# Reading an antibody interface, mutant by mutant

The target is an integron-associated effector binding protein domain-containing protein from Enterococcus: MSFNIEHLDNEVITGKQYKFAIPKTPEDFAEVNNQKLEILPTEKKSIRAIIINDPDESNGTYKYFVEDSEGNRTFTLQTGDYAVFTGPWETLADIDNFIGASYGELYQSPEYEIGGTNNIQLLDFENKKIILKLPAVSK

The starting binder is an antibody Fv: VH: EVQLVQSGAEVKKPGESLKISCKGSGYTFTSYEIGWVRQMPGKGLEWMGIILPDVGHTRYSPSFQGQVTISADKSITTAYLQWSSLKASDTAMYYCARYNEDRGLDYWGQGTLVTVSS VL: DIVMTQTPLSSPVTLGQPASISCRSSQSLKEYDGKNLLSWLQQRPGQPPRLLIYDASKRFSGVPDRFSGSGAGTDFTLKISRVEAEDVGVYYCMQYYKVPFTFGGGTKVEIK

The target site spans strands (V12, T14, K16, Y18, R73, T74), a loop (D68 to N72) and helical residues (Q35, E38, I39). Binder residues carry H: or L: for the heavy or light chain, each numbered sequentially; target residues have no prefix. All structures and binding outcomes here are computed, not measured. Each mutant is compared with the parent sequence, the best design so far.

## 1. H:H57→F/L:K98→R

Problem: Does H:H57→F/L:K98→R give better predicted affinity than the starting sequence?

Solution: Yes, and both replacements are carried forward. H:F57, in CDR-H2, keeps histidine's contact with V12 and also reaches T14. In CDR-L3, L:R98 forms salt bridges with D68 and E70, where lysine reached only E70. Meanwhile L:E31 switches its salt bridge from R73 to K16, and the L:Y97 backbone gains a hydrogen bond to K16. Broader packing or broader charge pairing could explain the gain.

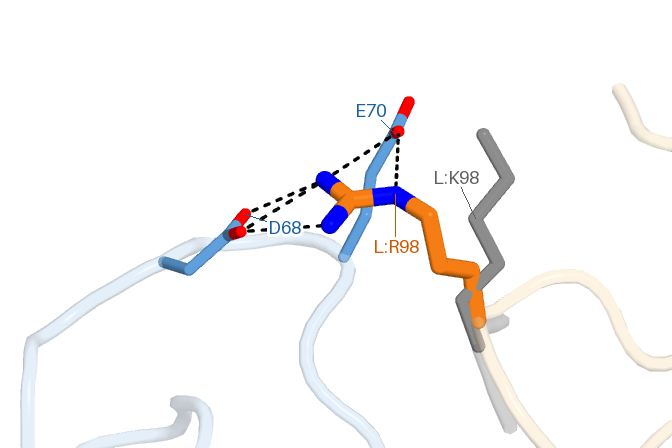
L:K98→R is shown with the old side chain gray, the new one orange, and target residues D68 and E70 blue. Only one of the repeated predictions is pictured each time, with dashes for its possible hydrogen bonds; a bond that most other predictions lack is treated as absent in the text.

## 2. H:L52→Y/H:F57→Y

Problem: Does H:L52→Y/H:F57→Y leave binding intact?

Solution: No, predicted binding is severely impaired. In the parent sequence, H:L52 grazes T74 and H:F57 rests against V12 and T14. The mutant cannot be placed reliably, so crowding within CDR-H2 is only a guess.

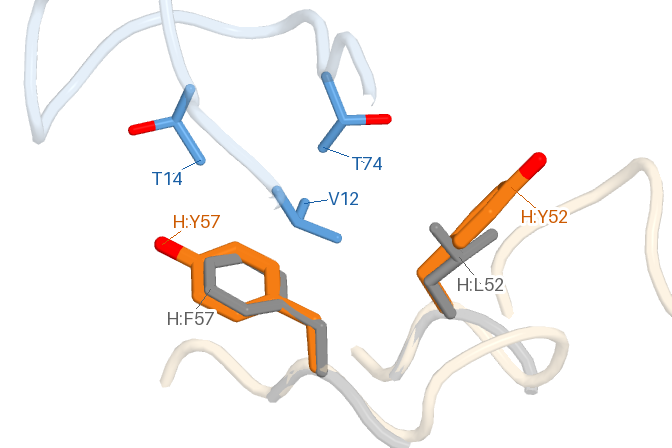
H:L52→Y/H:F57→Y is laid onto the parent's pose beside V12, T14 and T74.

## 3. H:V55→Y

Problem: Is the H:V55→Y mutant predicted to bind more strongly?

Solution: No, it is predicted to bind far more weakly. This CDR-H2 valine sits against V12. Tyrosine keeps that contact, reaches T76 and hydrogen-bonds to N10, but the binder shifts and L:R98 loses its salt bridge to D68. Accommodating the large ring may cost more than its new contacts return.

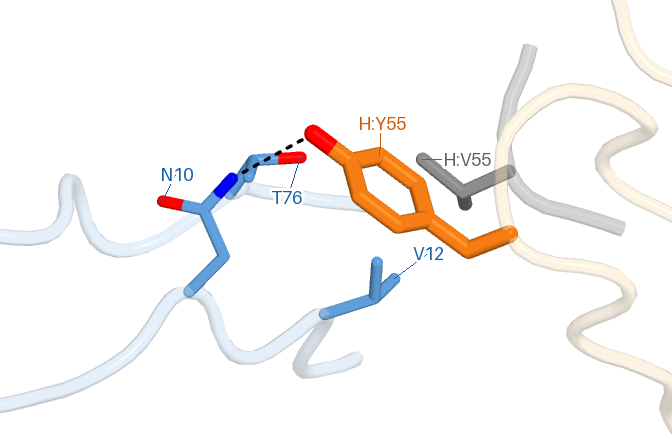
H:V55→Y is shown with N10, V12 and T76.

## 4. H:L52→S

Problem: Does H:L52→S give better affinity than the parent sequence?

Solution: No, predicted affinity is poorer. Leucine and serine both merely brush T74, so the contacts do not explain the loss. Leucine's hydrophobic bulk may help shape CDR-H2.

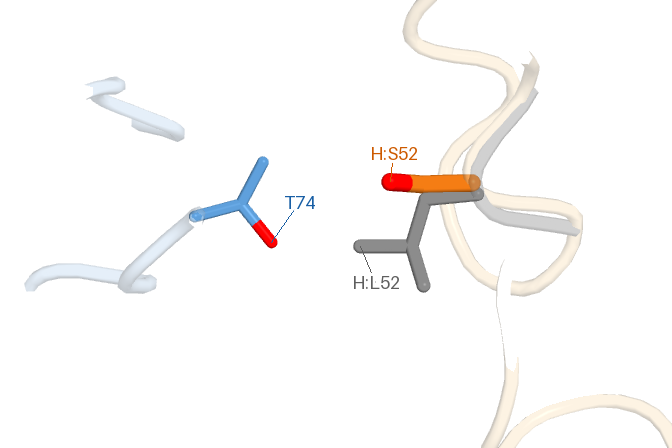
H:L52→S is shown beside T74.

## 5. L:Y96→H

Problem: Does L:Y96→H leave binding intact?

Solution: Yes, modelled binding is essentially untouched, and the parent sequence stays. Either CDR-L3 residue hydrogen-bonds to N72 through its backbone, which may explain the tolerance. New contacts from H:F57 to T74 and H:Y99 to N72 bring no clear benefit.

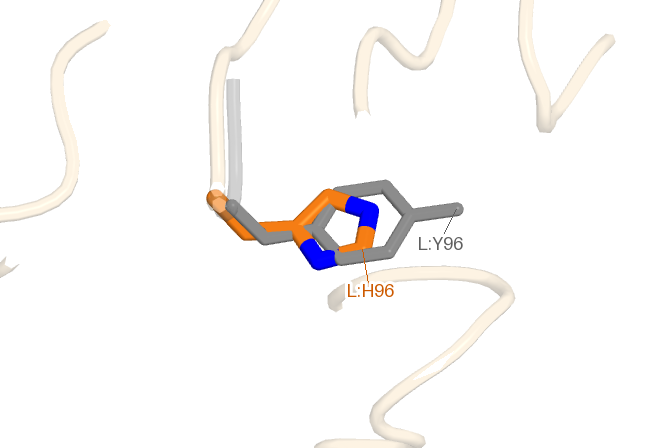
L:Y96→H is shown with no target residue near enough to draw.

## 6. H:E101→W/L:L37→W

Problem: Is the H:E101→W/L:L37→W mutant predicted to bind more strongly?

Solution: Yes, stronger binding is predicted, and both replacements are kept. In CDR-H3, H:W101 gives up glutamate's salt bridge but still lies against R73; an indole can pair well with arginine's flat, charged group. In CDR-L1, L:W37 only skims K16 and N72, as leucine did. Neither replacement can be credited alone.

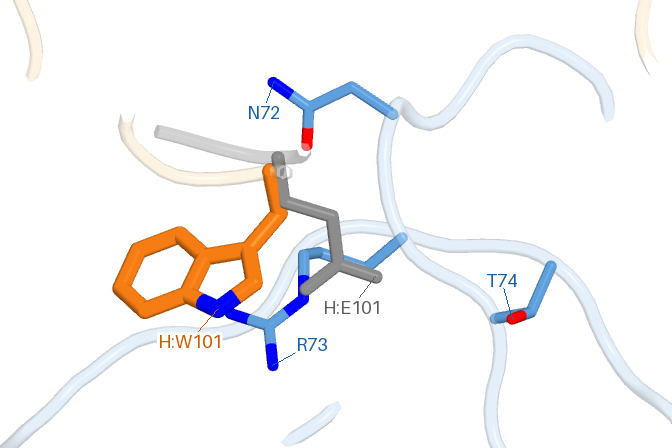
H:E101→W is shown with N72, R73 and T74.

## 7. L:Y97→H

Problem: Does L:Y97→H give better affinity than the parent sequence?

Solution: Yes, computed affinity improves, and histidine joins the parent sequence. This CDR-L3 position retains its backbone hydrogen bond to K16, while tyrosine's packing gives way to a second hydrogen bond. Neutral histidine can accept such a bond from lysine, a plausible source of the gain.

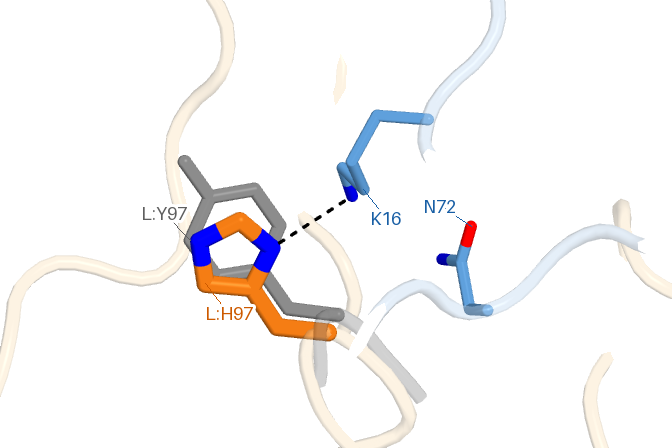
L:Y97→H is shown with K16 and N72.

## 8. H:E33→D/L:E31→R

Problem: Does H:E33→D/L:E31→R leave binding intact?

Solution: No, it impairs predicted binding. L:E31, in CDR-L1, pairs with K16 and leans on Y18; arginine holds neither contact, perhaps because K16 repels it. The shorter H:D33, in CDR-H1, loses a faint contact with T74, so either replacement could contribute.

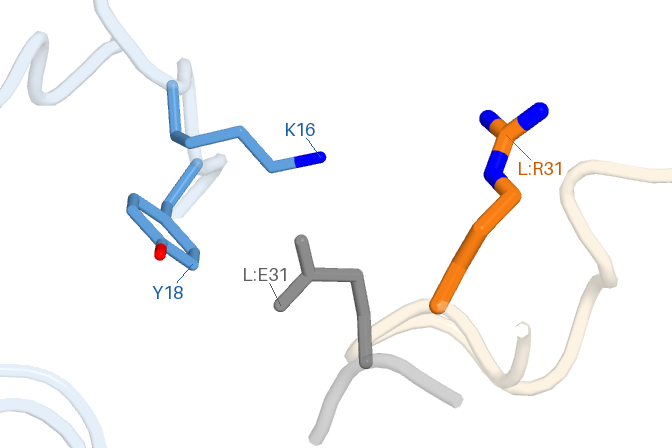
L:E31→R is shown with K16 and Y18.

## 9. H:Y99→R/L:Y32→T

Problem: Is the H:Y99→R/L:Y32→T mutant predicted to bind more strongly?

Solution: No, weaker binding is expected. In CDR-H3, H:R99 preserves tyrosine's hydrogen bond to the N72 backbone. In CDR-L1, L:Y32 spans Q35 and I39, whereas threonine reaches only I39. Reduced helix coverage or the added positive charge may outweigh a new bond from the L:H97 backbone to N72.

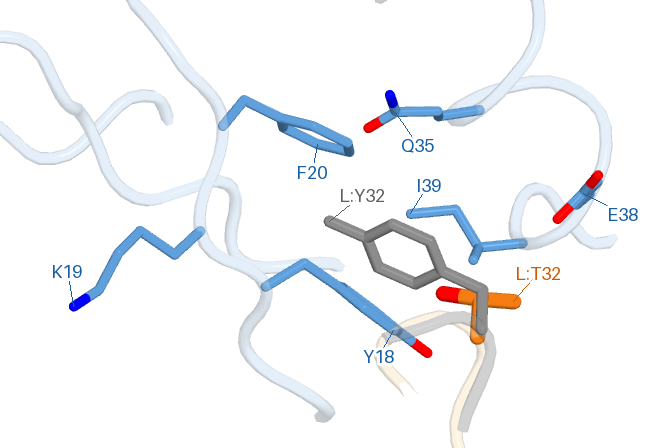
L:Y32→T is shown with target residues including Y18, Q35 and I39.

## 10. H:F57→N/L:W37→L

Problem: Does H:F57→N/L:W37→L give better affinity than the parent sequence?

Solution: No, predicted affinity is far poorer. In the parent sequence, H:F57 covers V12 and T14, while L:W37 lightly meets K16 and N72. No dependable binding arrangement emerges for the mutant. Small, polar asparagine may suit V12 poorly, but its effect is not isolated.

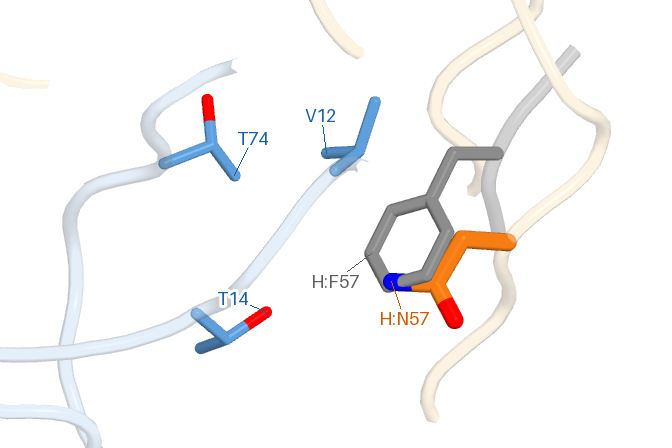
H:F57→N is shown with V12, T14 and T74.

## 11. L:Y32→N/L:H97→L

Problem: Does L:Y32→N/L:H97→L leave binding intact?

Solution: No, modelled binding suffers. L:N32 keeps the contact with I39 but loses Q35. L:L97 loses both of histidine's hydrogen bonds to K16 and only grazes K16, E70 and N72. Both the smaller helix contact and the missing polar partner for K16 could matter.

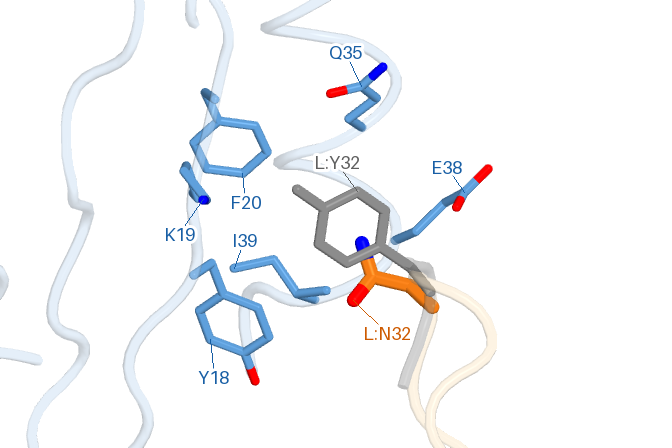
L:Y32→N is shown with target residues including Y18, Q35 and I39.

## 12. H:R59→S/L:E31→K

Problem: Is the H:R59→S/L:E31→K mutant predicted to bind more strongly?

Solution: No, much weaker binding is predicted. H:R59, in CDR-H2, lies against T14 and hydrogen-bonds to the G71 backbone; serine does neither. L:K31 still meets Y18 but cannot form glutamate's salt bridge with K16. Elsewhere, H:F57 loses T14 and L:H97 loses its backbone bond to K16. New packing, by H:Y99 against N72 and H:W101 against Q17 and Y18, apparently cannot compensate.

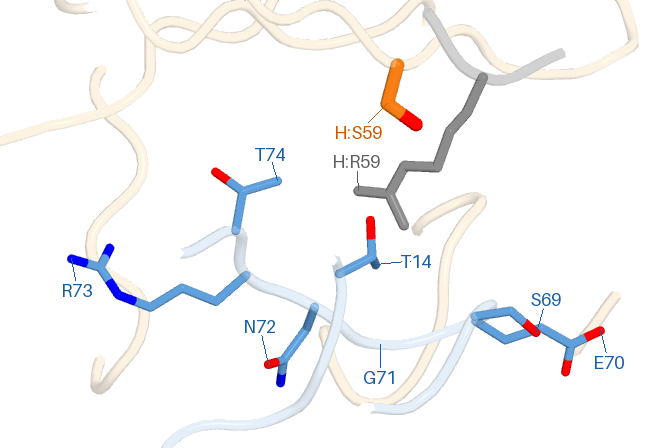
H:R59→S is shown with T14 and the stretch from S69 to T74.

## 13. L:Y96→S/L:H97→L

Problem: Does L:Y96→S/L:H97→L give better affinity than the parent sequence?

Solution: No, computed affinity is poorer. L:S96 retains the backbone bond to N72, but L:L97 again forfeits both bonds to K16, and L:R98 now sits near that like-charged lysine. A less favorable setting for K16 is a plausible cause, though removing the L:Y96 ring may also count.

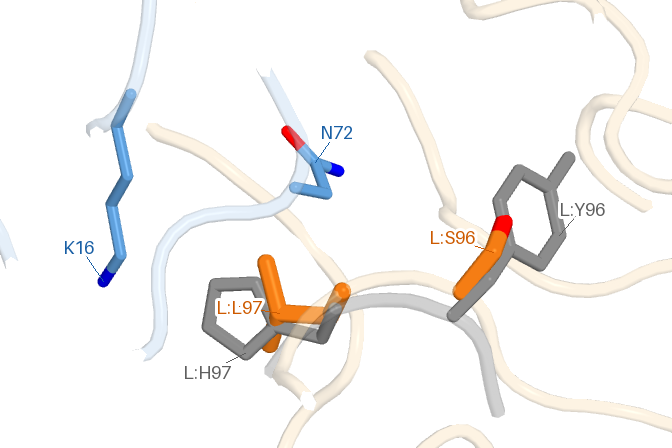
L:Y96→S/L:H97→L is shown with K16 and N72.

## 14. L:W37→L/L:H97→Y

Problem: Does L:W37→L/L:H97→Y leave binding intact?

Solution: No, predicted binding weakens. L:Y97 keeps the backbone bond to K16 but trades the side-chain bond for packing, reversing mutant 7. That could suffice to explain the loss, so the value of L:W37, whose contacts are as slight as leucine's, remains unsettled.

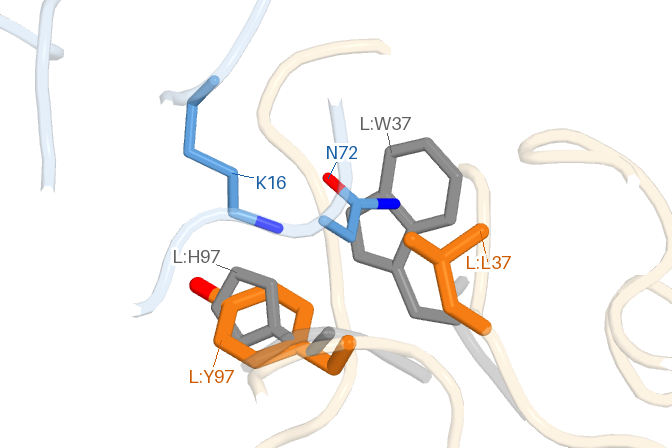
L:W37→L/L:H97→Y is shown with K16 and N72.

## 15. H:E33→L

Problem: Is the H:E33→L mutant predicted to bind more strongly?

Solution: No, it is expected to bind far more weakly. Both residues make only marginal contact with T74, but the H:R59 hydrogen bond moves from the backbone of G71 to that of S69. Glutamate may help position that arginine, which nonpolar leucine could not do through charge.

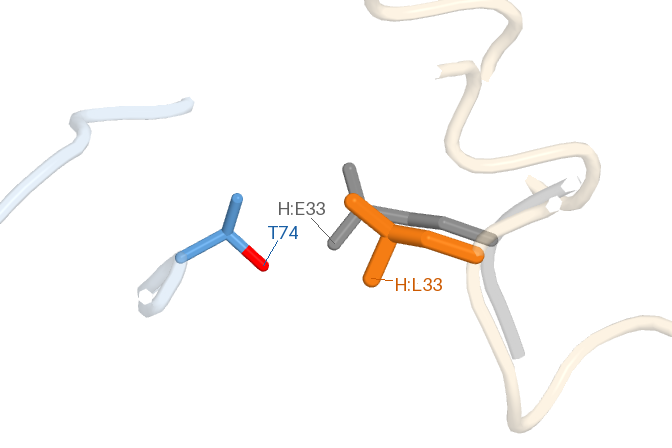
H:E33→L is shown beside T74.

## 16. L:Y32→D

Problem: Does L:Y32→D give better affinity than the parent sequence?

Solution: No, predicted affinity falls sharply. Tyrosine rests against Q35 and I39, but the mutant's placement is too uncertain to read contacts from. A short, charged side chain probably substitutes poorly for a ring beside hydrophobic I39.

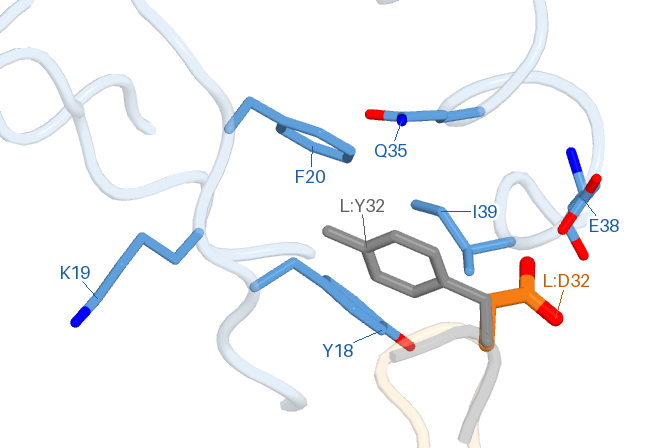
L:Y32→D is laid onto the parent's pose near target residues including Y18, Q35 and I39.

## What this target wants

The best design is mutant 7, predicted to bind far better than the start: VH: EVQLVQSGAEVKKPGESLKISCKGSGYTFTSYEIGWVRQMPGKGLEWMGIILPDVGFTRYSPSFQGQVTISADKSITTAYLQWSSLKASDTAMYYCARYNWDRGLDYWGQGTLVTVSS VL: DIVMTQTPLSSPVTLGQPASISCRSSQSLKEYDGKNWLSWLQQRPGQPPRLLIYDASKRFSGVPDRFSGSGAGTDFTLKISRVEAEDVGVYYCMQYHRVPFTFGGGTKVEIK

It carries H:H57→F/H:E101→W/L:L37→W/L:Y97→H/L:K98→R, and its interface is modelled with confidence.

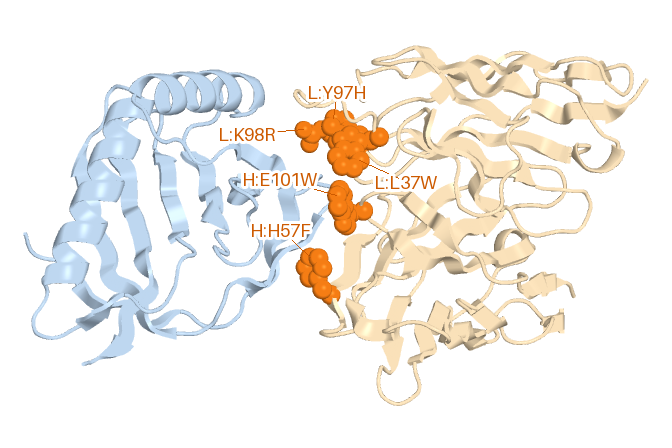
The final complex shows the target in pale blue and the binder in pale orange, with changed side chains as orange spheres.

Along the strands, the predictions favor compact H:V55 and aromatic H:F57 over V12, with long H:R59 spanning T14 and the G71 backbone. They favor acidic L:E31 and hydrogen-bonding L:H97 around K16, and aromatic L:Y32 against the helix. H:W101 meets R73 and basic L:R98 pairs with D68, although these, like H:F57 and L:W37, arrive in paired replacements. The target loop is also held by backbone hydrogen bonds involving H:Y99, L:Y96 and L:V99, and by L:F101 against N72.

The predictions argue against a bulky ring in place of H:V55, positive charge near K16, and small polar or acidic substitutes for L:Y32. They also favor keeping H:L52 and H:E33, which hardly touch the target yet appear to support the interface.